Side-chain changes in a minibinder against a CheX-like protein

The target was a chemotaxis phosphatase CheX-like domain-containing protein from a Deltaproteobacteria bacterium, and the sequence used may represent one domain of it.

Target sequence: MKEILVRKLKEVTSEVLETMFYLVPEDLEGGSPGGEGEYVVEIPIEGGGTKAAIYLSFSSNLAEQMATNFLAEGEVSQPMIIDVLKEAANMMGGNLVSALDKKGEWKLGQPQVYQGVEAYGMVIGLEPVCEFDVDGEILRIYAAGRRGG

Starting binder, 68 residues: PGPTLDYLREGKHPLGRPPNLERLFEVIEEKIAEYRALVASGASDREIRRALYKVERLSDVYEYFKNQ

Folding the sequences together gives this model.
Amino acid sequence: MKEILVRKLKEVTSEVLETMFYLVPEDLEGGSPGGEGEYVVEIPIEGGGTKAAIYLSFSSNLAEQMATNFLAEGEVSQPMIIDVLKEAANMMGGNLVSALDKKGEWKLGQPQVYQGVEAYGMVIGLEPVCEFDVDGEILRIYAAGRRGG
Amino acid sequence: PGPTLDYLREGKHPLGRPPNLERLFEVIEEKIAEYRALVASGASDREIRRALYKVERLSDVYEYFKNQ
């Protein structure tokens, strides 16, 4: 069951990054040493009496590149980056639920973006369920019980 | 098809915002340059194939959107 979740999560993440952000992620099979991401996006997923979430950790450079490509702007502000990360989370979360929730019992909550020290706090103590190299930047993804609520 | 892009209702597209083919083309050109640099520097076959894969994936995305 968790293997199916991780496989679908990898698929939806890659598809969204490729089609909407023009970035080709590469799976890091052995894990990656390195610092925490500057941004963490929480995607709440609720269903069957369970409150869970997906967390995506983005480096500052990766988040900026995503916003630049998505908005086609030469310069992007921090609010624009935050909005783009929320949009990415909506697309990934929507694709994930569509792939896994055959009975329509799961609901996505509104994505929340945490930055800096708060972002670290959201993923502290978790093991990533998958990691990607995105043009030299690390994207980490976690699945856990909801922490932001 | 699922609820994947339904929350992008202001755009009313299954895929969200319309693609920016000009920006995508620029990114493809950057990946081609990276691929060529790796070949010229004598990088490993694995590195060269990874760079070429990125060019191919983005080119496929470009053709998909161009044909919409």
């Amino acid at each position: 069951m968790k293997e199916i979740l991780v496989r679908k999560l990898k698929e939806v993440t890659s598809e969204v990054l490729e089609t909407m952000f023009y970035l080709v992620p590469e799976d890091l099979e052995g894990g990656s040493p390195g610092g925490e991401g500057e941004y963490v996006v929480e995607i709440p997923i609720e269903g069957g009496g369970t409150k869970a979430a997906i967390y995506l950790s983005f480096s500052s450079n990766l988040a900026e590149q995503m916003a630049t490509n998505f908005l086609a702007e030469g310069e992007v502000s921090q609010p624009m980056i935050i909005d783009v990360l929320k949009e990415a989370a909506n697309m990934m979360g929507g694709n994930l639920v569509s792939a896994l929730d055959k009975k329509g019992e799961w609901k996505l909550g509104q994505p929340q973006v945490y930055q800096g020290v708060e972002a670290y706090g959201m993923v502290i103590g978790l093991e990533p369920v998958c990691e990607f190299d995105v043009d030299g930047e690390i994207l980490r993804i976690y699945a856990a019980g909801r922490r932001g609520g | 098809p699922g609820p994947t892009l339904d929350y992008l209702r202001e755009g009313k597209h299954p895929l969200g915002r319309p693609p920016n083919l000009e920006r995508l083309f620029e990114v493809i050109e950057e990946k081609i340059a990276e691929y060529r640099a790796l070949v010229a520097s004598g990088a490993s076959d694995r590195e060269i194939r990874r760079a070429l894969y990125k060019v191919e994936r983005l080119s496929d995305v470009y053709e998909y959107f161009k044909n919409q």

The site comprised a helical stretch of the target bearing E15, E18, T19 and M20, the loop running on through Y22, V24 and E26, and neighbouring patches around N69, M91 and D135. It thus mixed nonpolar surface with acidic side chains. All structures and binding outcomes described here were computed, not measured. Each candidate was made from, and compared with, the best design so far, called the reference.

1. The first candidate carried Y53->W in the binder's third helix, where the tyrosine lay against target V24. The change was predicted to make little difference to binding, and the starting design remained the reference. Tryptophan kept the V24 contact, suggesting that either aromatic ring could cover this surface, and binder P14 reached target M91.

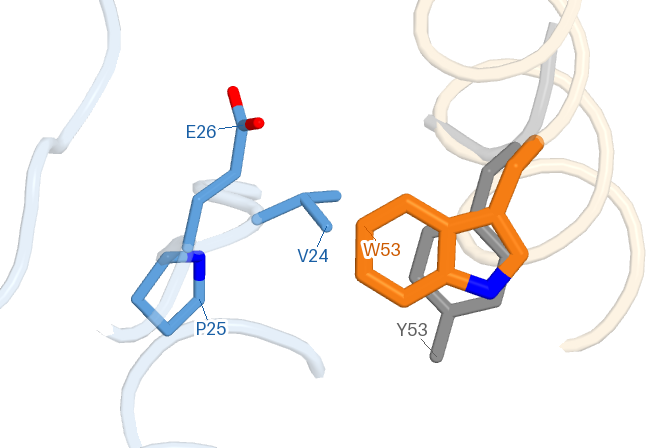
Y53->W beside target V24, P25 and E26, with the old side chain in gray, the new one in orange and target residues in blue. The close-ups each come from a single predicted structure, whose polar contacts are dashed; only those that persist from model to model count as bonds in the text.

2. Y7->E/R50->K replaced a first-helix tyrosine that grazed target M91 and N95, and a third-helix arginine that formed salt bridges with target E26 and D133. Modeling suggested that the binder retained its affinity, and neither change was kept. In a shifted pose, E7 had no stable partner, K50 bridged only to E26, and binder V61 left target T19. New contacts from binder P3 and L5 to target M91 and N95, respectively, may have offset these losses.

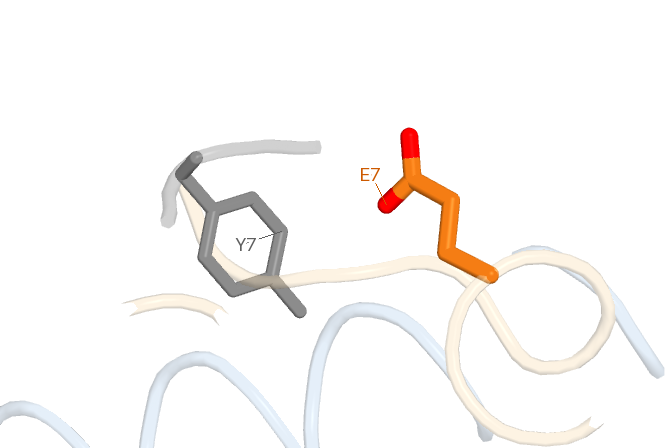
Y7->E, with the old binder overlaid on the new pose and no target residue close enough to draw.

3. L5->A shortened a first-helix leucine that had no lasting contact with the target. Predicted affinity stayed level with the reference, which was retained. The pose moved, but alanine also remained clear of the target, consistent with a side chain outside the interface.

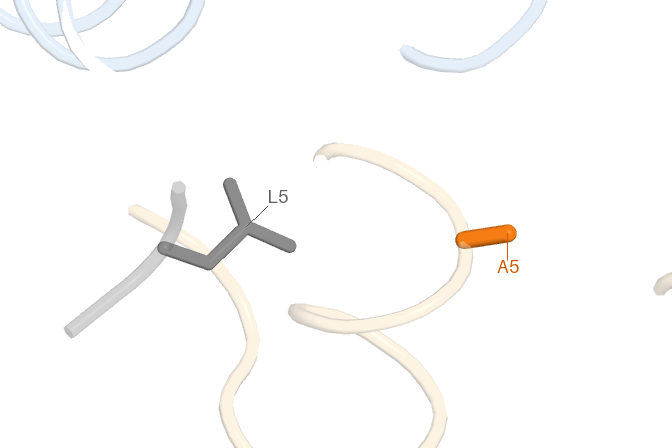
L5->A, with the old binder overlaid on the new pose and no target residue within drawing range.

4. P1->N altered the binder's N-terminal residue, which did not engage the target. The computed effect on binding was neutral, and the change was set aside. Asparagine found no partner either, and a new contact between binder L15 and target E87 brought no evident benefit.

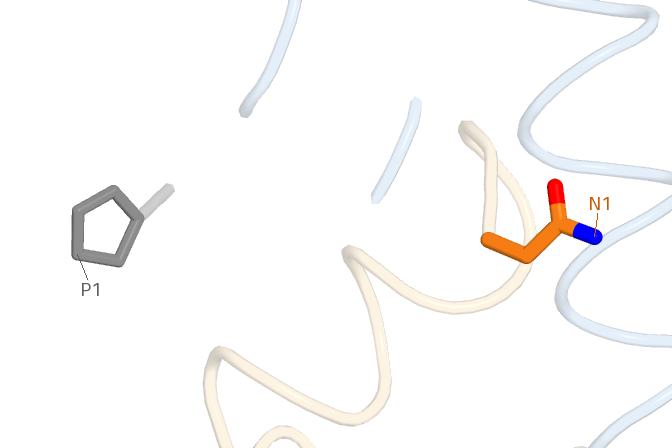
P1->N, with the old binder overlaid on the new pose and no target residue near enough to show.

5. R57->V replaced a third-helix arginine that formed a salt bridge with target E18 and rested on V24. The change was predicted to help binding, and this candidate became the reference. Valine packed against both residues, while binder P14, P19 and R23 gained contacts with target M91, Y22 and A72, respectively. A compact nonpolar side chain probably let the surfaces fit more closely, outweighing the lost charge pair.

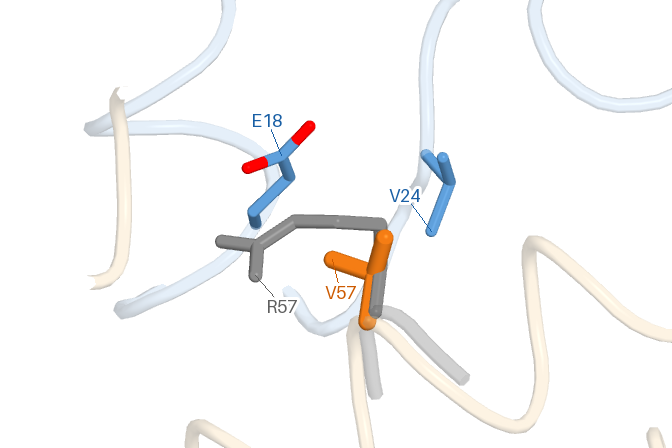
R57->V beside target E18 and V24.

6. L15->G/L58->Y changed two binder leucines, one in a loop touching target M91 and one in the third helix lying on target Y22 and V24. Modeling suggested a large loss of affinity, and the pair was discarded. The binder could no longer be placed reliably. Tyrosine may have crowded the interface, or glycine may have loosened the loop, but the two effects could not be separated.

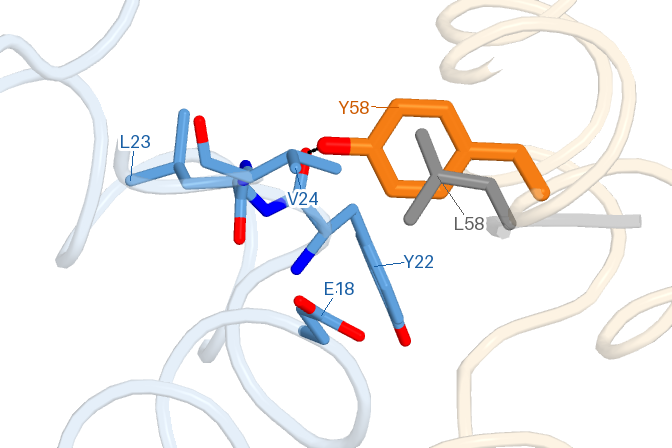
L58->Y beside target E18, Y22, L23 and V24.

7. G16->S added a side chain at a binder loop position with no steady target contact. Predicted affinity was essentially unaltered, so the reference stood. Serine did not engage the target. The reference's hydrogen bonds from binder T4 to target E18 and from binder Y7 to target N95 disappeared, which implied that they contributed little.

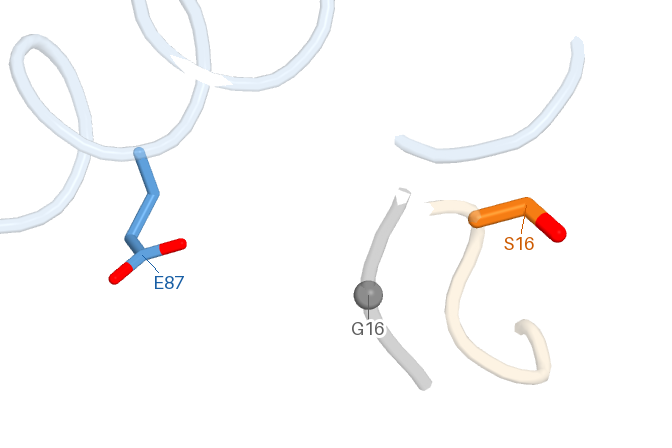
G16->S near target E87.

8. L24->F enlarged a second-helix residue that lay against target Y22. The calculation judged it neutral for binding, and it was not carried forward. Phenylalanine preserved that contact, while others were exchanged: binder Y7 switched its hydrogen bond from target N95 to E18, L15 reached target M20, and L8 left target T19. The position seemed to accept a larger hydrophobic group without profiting from it.

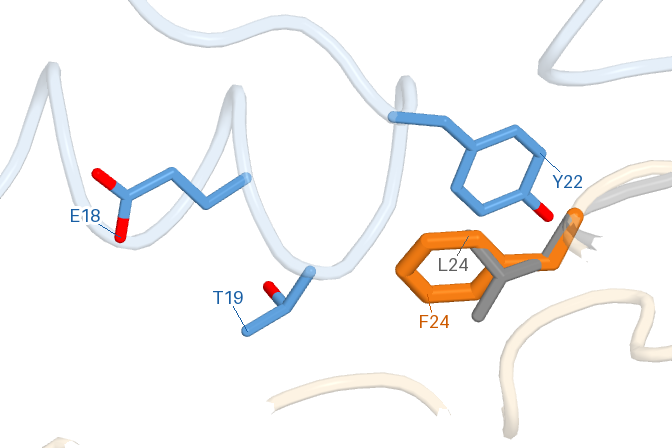
L24->F beside target E18, T19 and Y22.

9. R23->L/L58->M replaced a second-helix arginine that touched target Y22, N69 and A72 and hydrogen-bonded to N69, along with the leucine on target Y22 and V24. The pair was predicted to hurt binding severely and was dropped. The pose shifted, and binder L23 lacked both the hydrogen bond and the A72 contact. M58 kept the leucine's partners and added target E18. Either the lost polar anchor or a poorer fit of the flexible methionine could have been responsible.

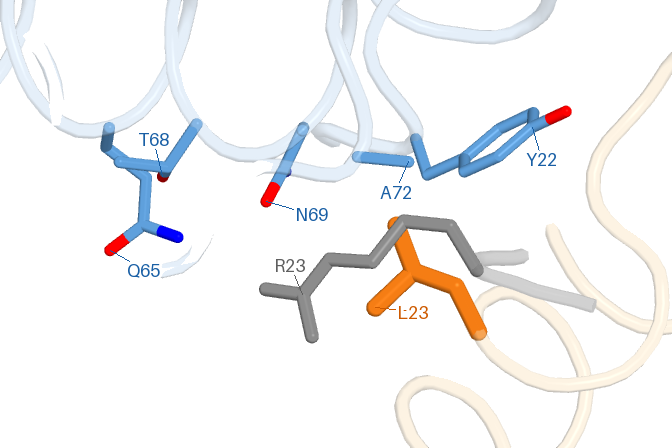
R23->L beside target Y22, Q65, T68, N69 and A72.

10. L58->R placed a charged residue where the binder's leucine met target Y22 and V24. Modeling suggested that affinity fell sharply, and the reference was kept. No dependable bound arrangement emerged. Despite the acidic residues nearby, this spot probably required a snug nonpolar side chain and could not accommodate a long, charged one.

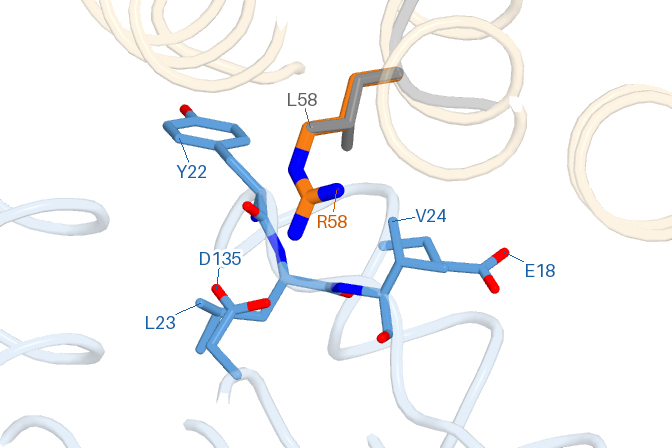
L58->R, overlaid on the reference pose, near target E18, Y22, V24 and D135.

11. R50->Q/L58->G changed the binder arginine paired with target E26 and D133, and the leucine covering target Y22 and V24. Predicted affinity was far below that of the reference, and both changes were rejected. The binder's position was uncertain. Glutamine cannot form salt bridges, and glycine would leave a cavity and weaken the helix, so either could have contributed.

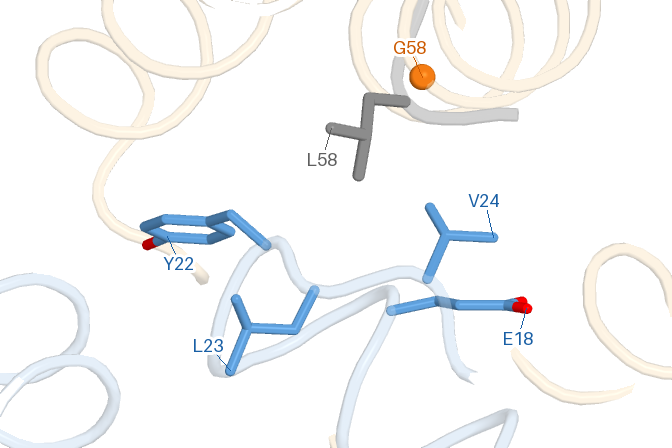
L58->G, overlaid on the reference pose, near target E18, Y22, L23 and V24.

12. Y7->Q/L8->V altered adjacent first-helix residues. In the reference, Y7 lay on target E15 and hydrogen-bonded to N95, while L8 rested on target T19. The pair was computed to destabilize binding and was not retained. In a displaced pose, Q7 had no consistent contact, V8 only brushed T19, and the T4 hydrogen bond to target E18 and the P14 contact with target M91 were lost. Together, the smaller side chains probably left this helix less well seated.

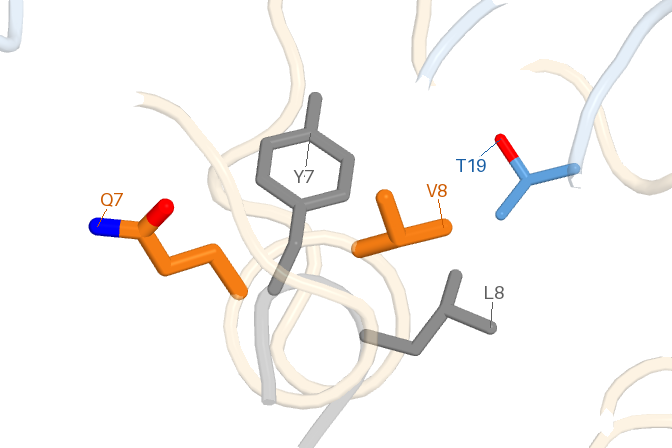
Y7->Q/L8->V near target T19, with the old binder overlaid on the new pose.

13. L58->K substituted lysine for the binder leucine on target Y22 and V24. The change was predicted to harm binding greatly, leaving the reference in place. As with arginine, the model could not settle on a complex. The likely cause was again the loss of a well-fitted hydrophobic group, compounded by burial of a charge.

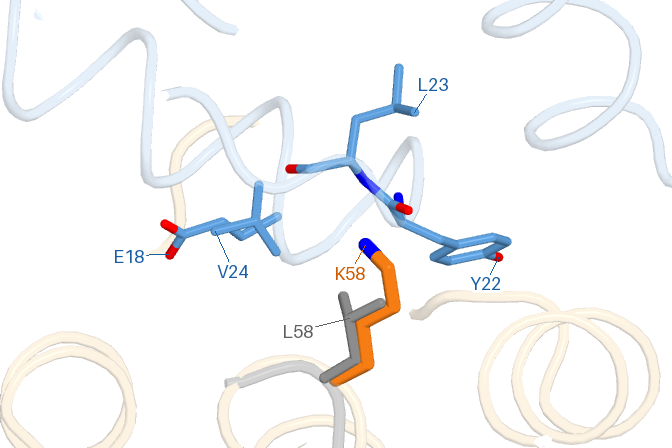
L58->K, overlaid on the reference pose, near target E18, Y22, L23 and V24.

14. V61->Q replaced a third-helix valine that sat against target T19. Modeling suggested that the binder lost much of its affinity, and the change was abandoned. Glutamine nevertheless kept the T19 contact and added a hydrogen bond to the backbone of target E18. The contacts alone did not explain the result, although stripping water from a longer, polar side chain may have cost more than the bond returned.

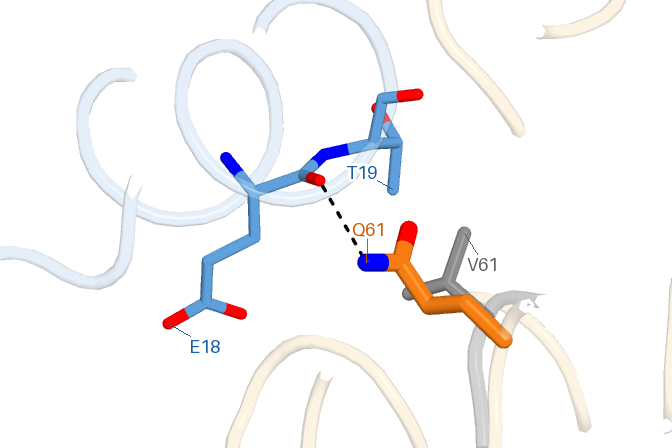
V61->Q beside target E18 and T19.

15. Y7->H/H13->L changed the tyrosine touching target E15 and N95, and a binder loop histidine with no regular partner. Predicted affinity improved over the reference, and this candidate took its place. H7 packed against target E11 and E15 and hydrogen-bonded to E15, which binder L13 and T4 now also touched. Binder L15 reached target M20, and P14 exchanged its M91 contact for a backbone hydrogen bond to target N95. Fuller enclosure of E15 plausibly explained the gain, though neither change was tested alone.

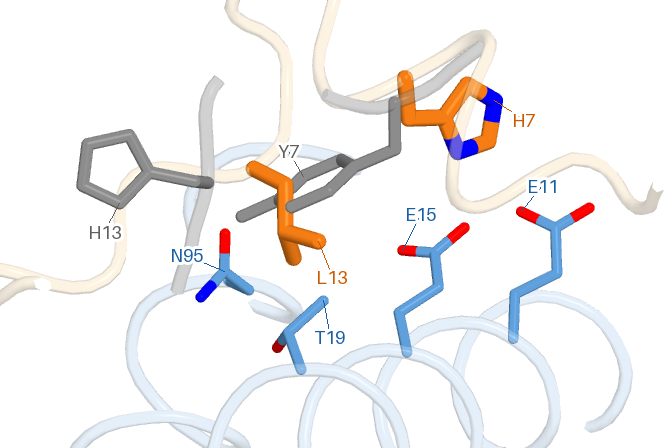
Y7->H/H13->L beside target E11, E15, T19 and N95.

16. V57->R returned arginine to the third-helix position where valine lay on target E18 and V24. The computed verdict was strongly destabilizing for binding, so valine stayed. The salt bridge with E18 re-formed, but binder T4 and L13 lost their contacts with target E15, and T4 lost its hydrogen bond to E18. In agreement with candidate 5, the bulky arginine appeared to disturb the surrounding fit.

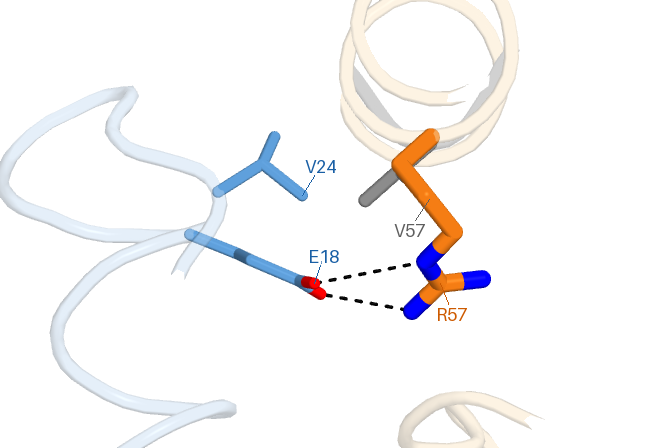
V57->R beside target E18 and V24.

17. R9->K/G16->S changed a first-helix arginine and a loop glycine, neither in steady contact with the target. The pair was predicted to hurt binding and was not adopted. K9 stayed clear of the target, S16 hydrogen-bonded to target E87 and touched M91, and binder P19 left target M20. Serine may have redirected the loop, but it had been neutral on an earlier reference, so the cause remained unresolved.

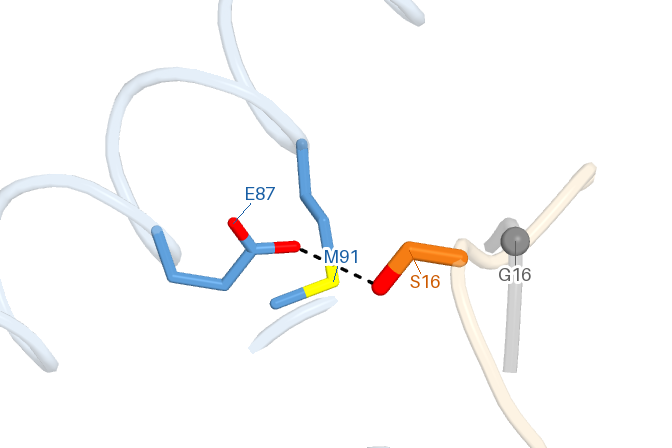
G16->S beside target E87 and M91.

The best design overall was candidate 15, which carried Y7->H/H13->L/R57->V. Its interface was modeled with confidence, and it was predicted to bind far better than the starting design.

Final binder: PGPTLDHLREGKLPLGRPPNLERLFEVIEEKIAEYRALVASGASDREIRRALYKVEVLSDVYEYFKNQ

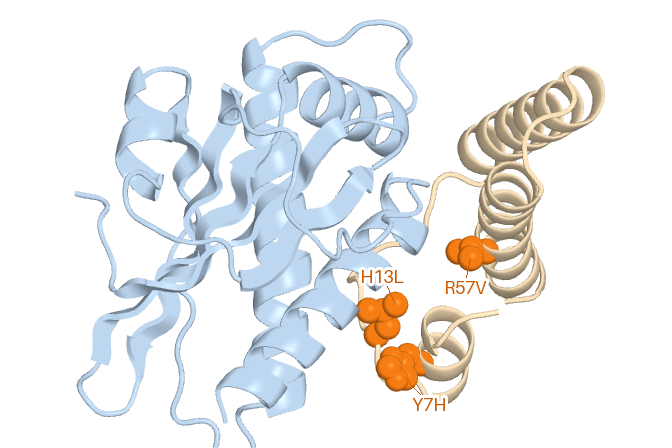
The final complex, with the target in pale blue, the binder in pale orange and the side chains that differ from the start as orange spheres.

The predictions favored a compact, nonpolar face on the binder's third helix: valine at 57 against target E18 and V24, leucine at 58 against Y22 and V24, and valine at 61 against T19. They also favored H7 and L13 together around target E15, with L8 on T19. Leucine or phenylalanine served at binder position 24 against Y22, and tyrosine or tryptophan at 53 against V24. The best design kept R23 hydrogen-bonded to target N69, and K31, R50 and K54 paired with the acidic group of E26, D133 and D135, although their individual contributions were not isolated.

The predictions argued against arginine at 57, glutamine at 61, a positive charge at 58, and shrinking positions 7 and 8 together. Every candidate that replaced L58 fared far worse. At this largely nonpolar part of the site, a close fit appeared to matter more than an additional salt bridge or hydrogen bond.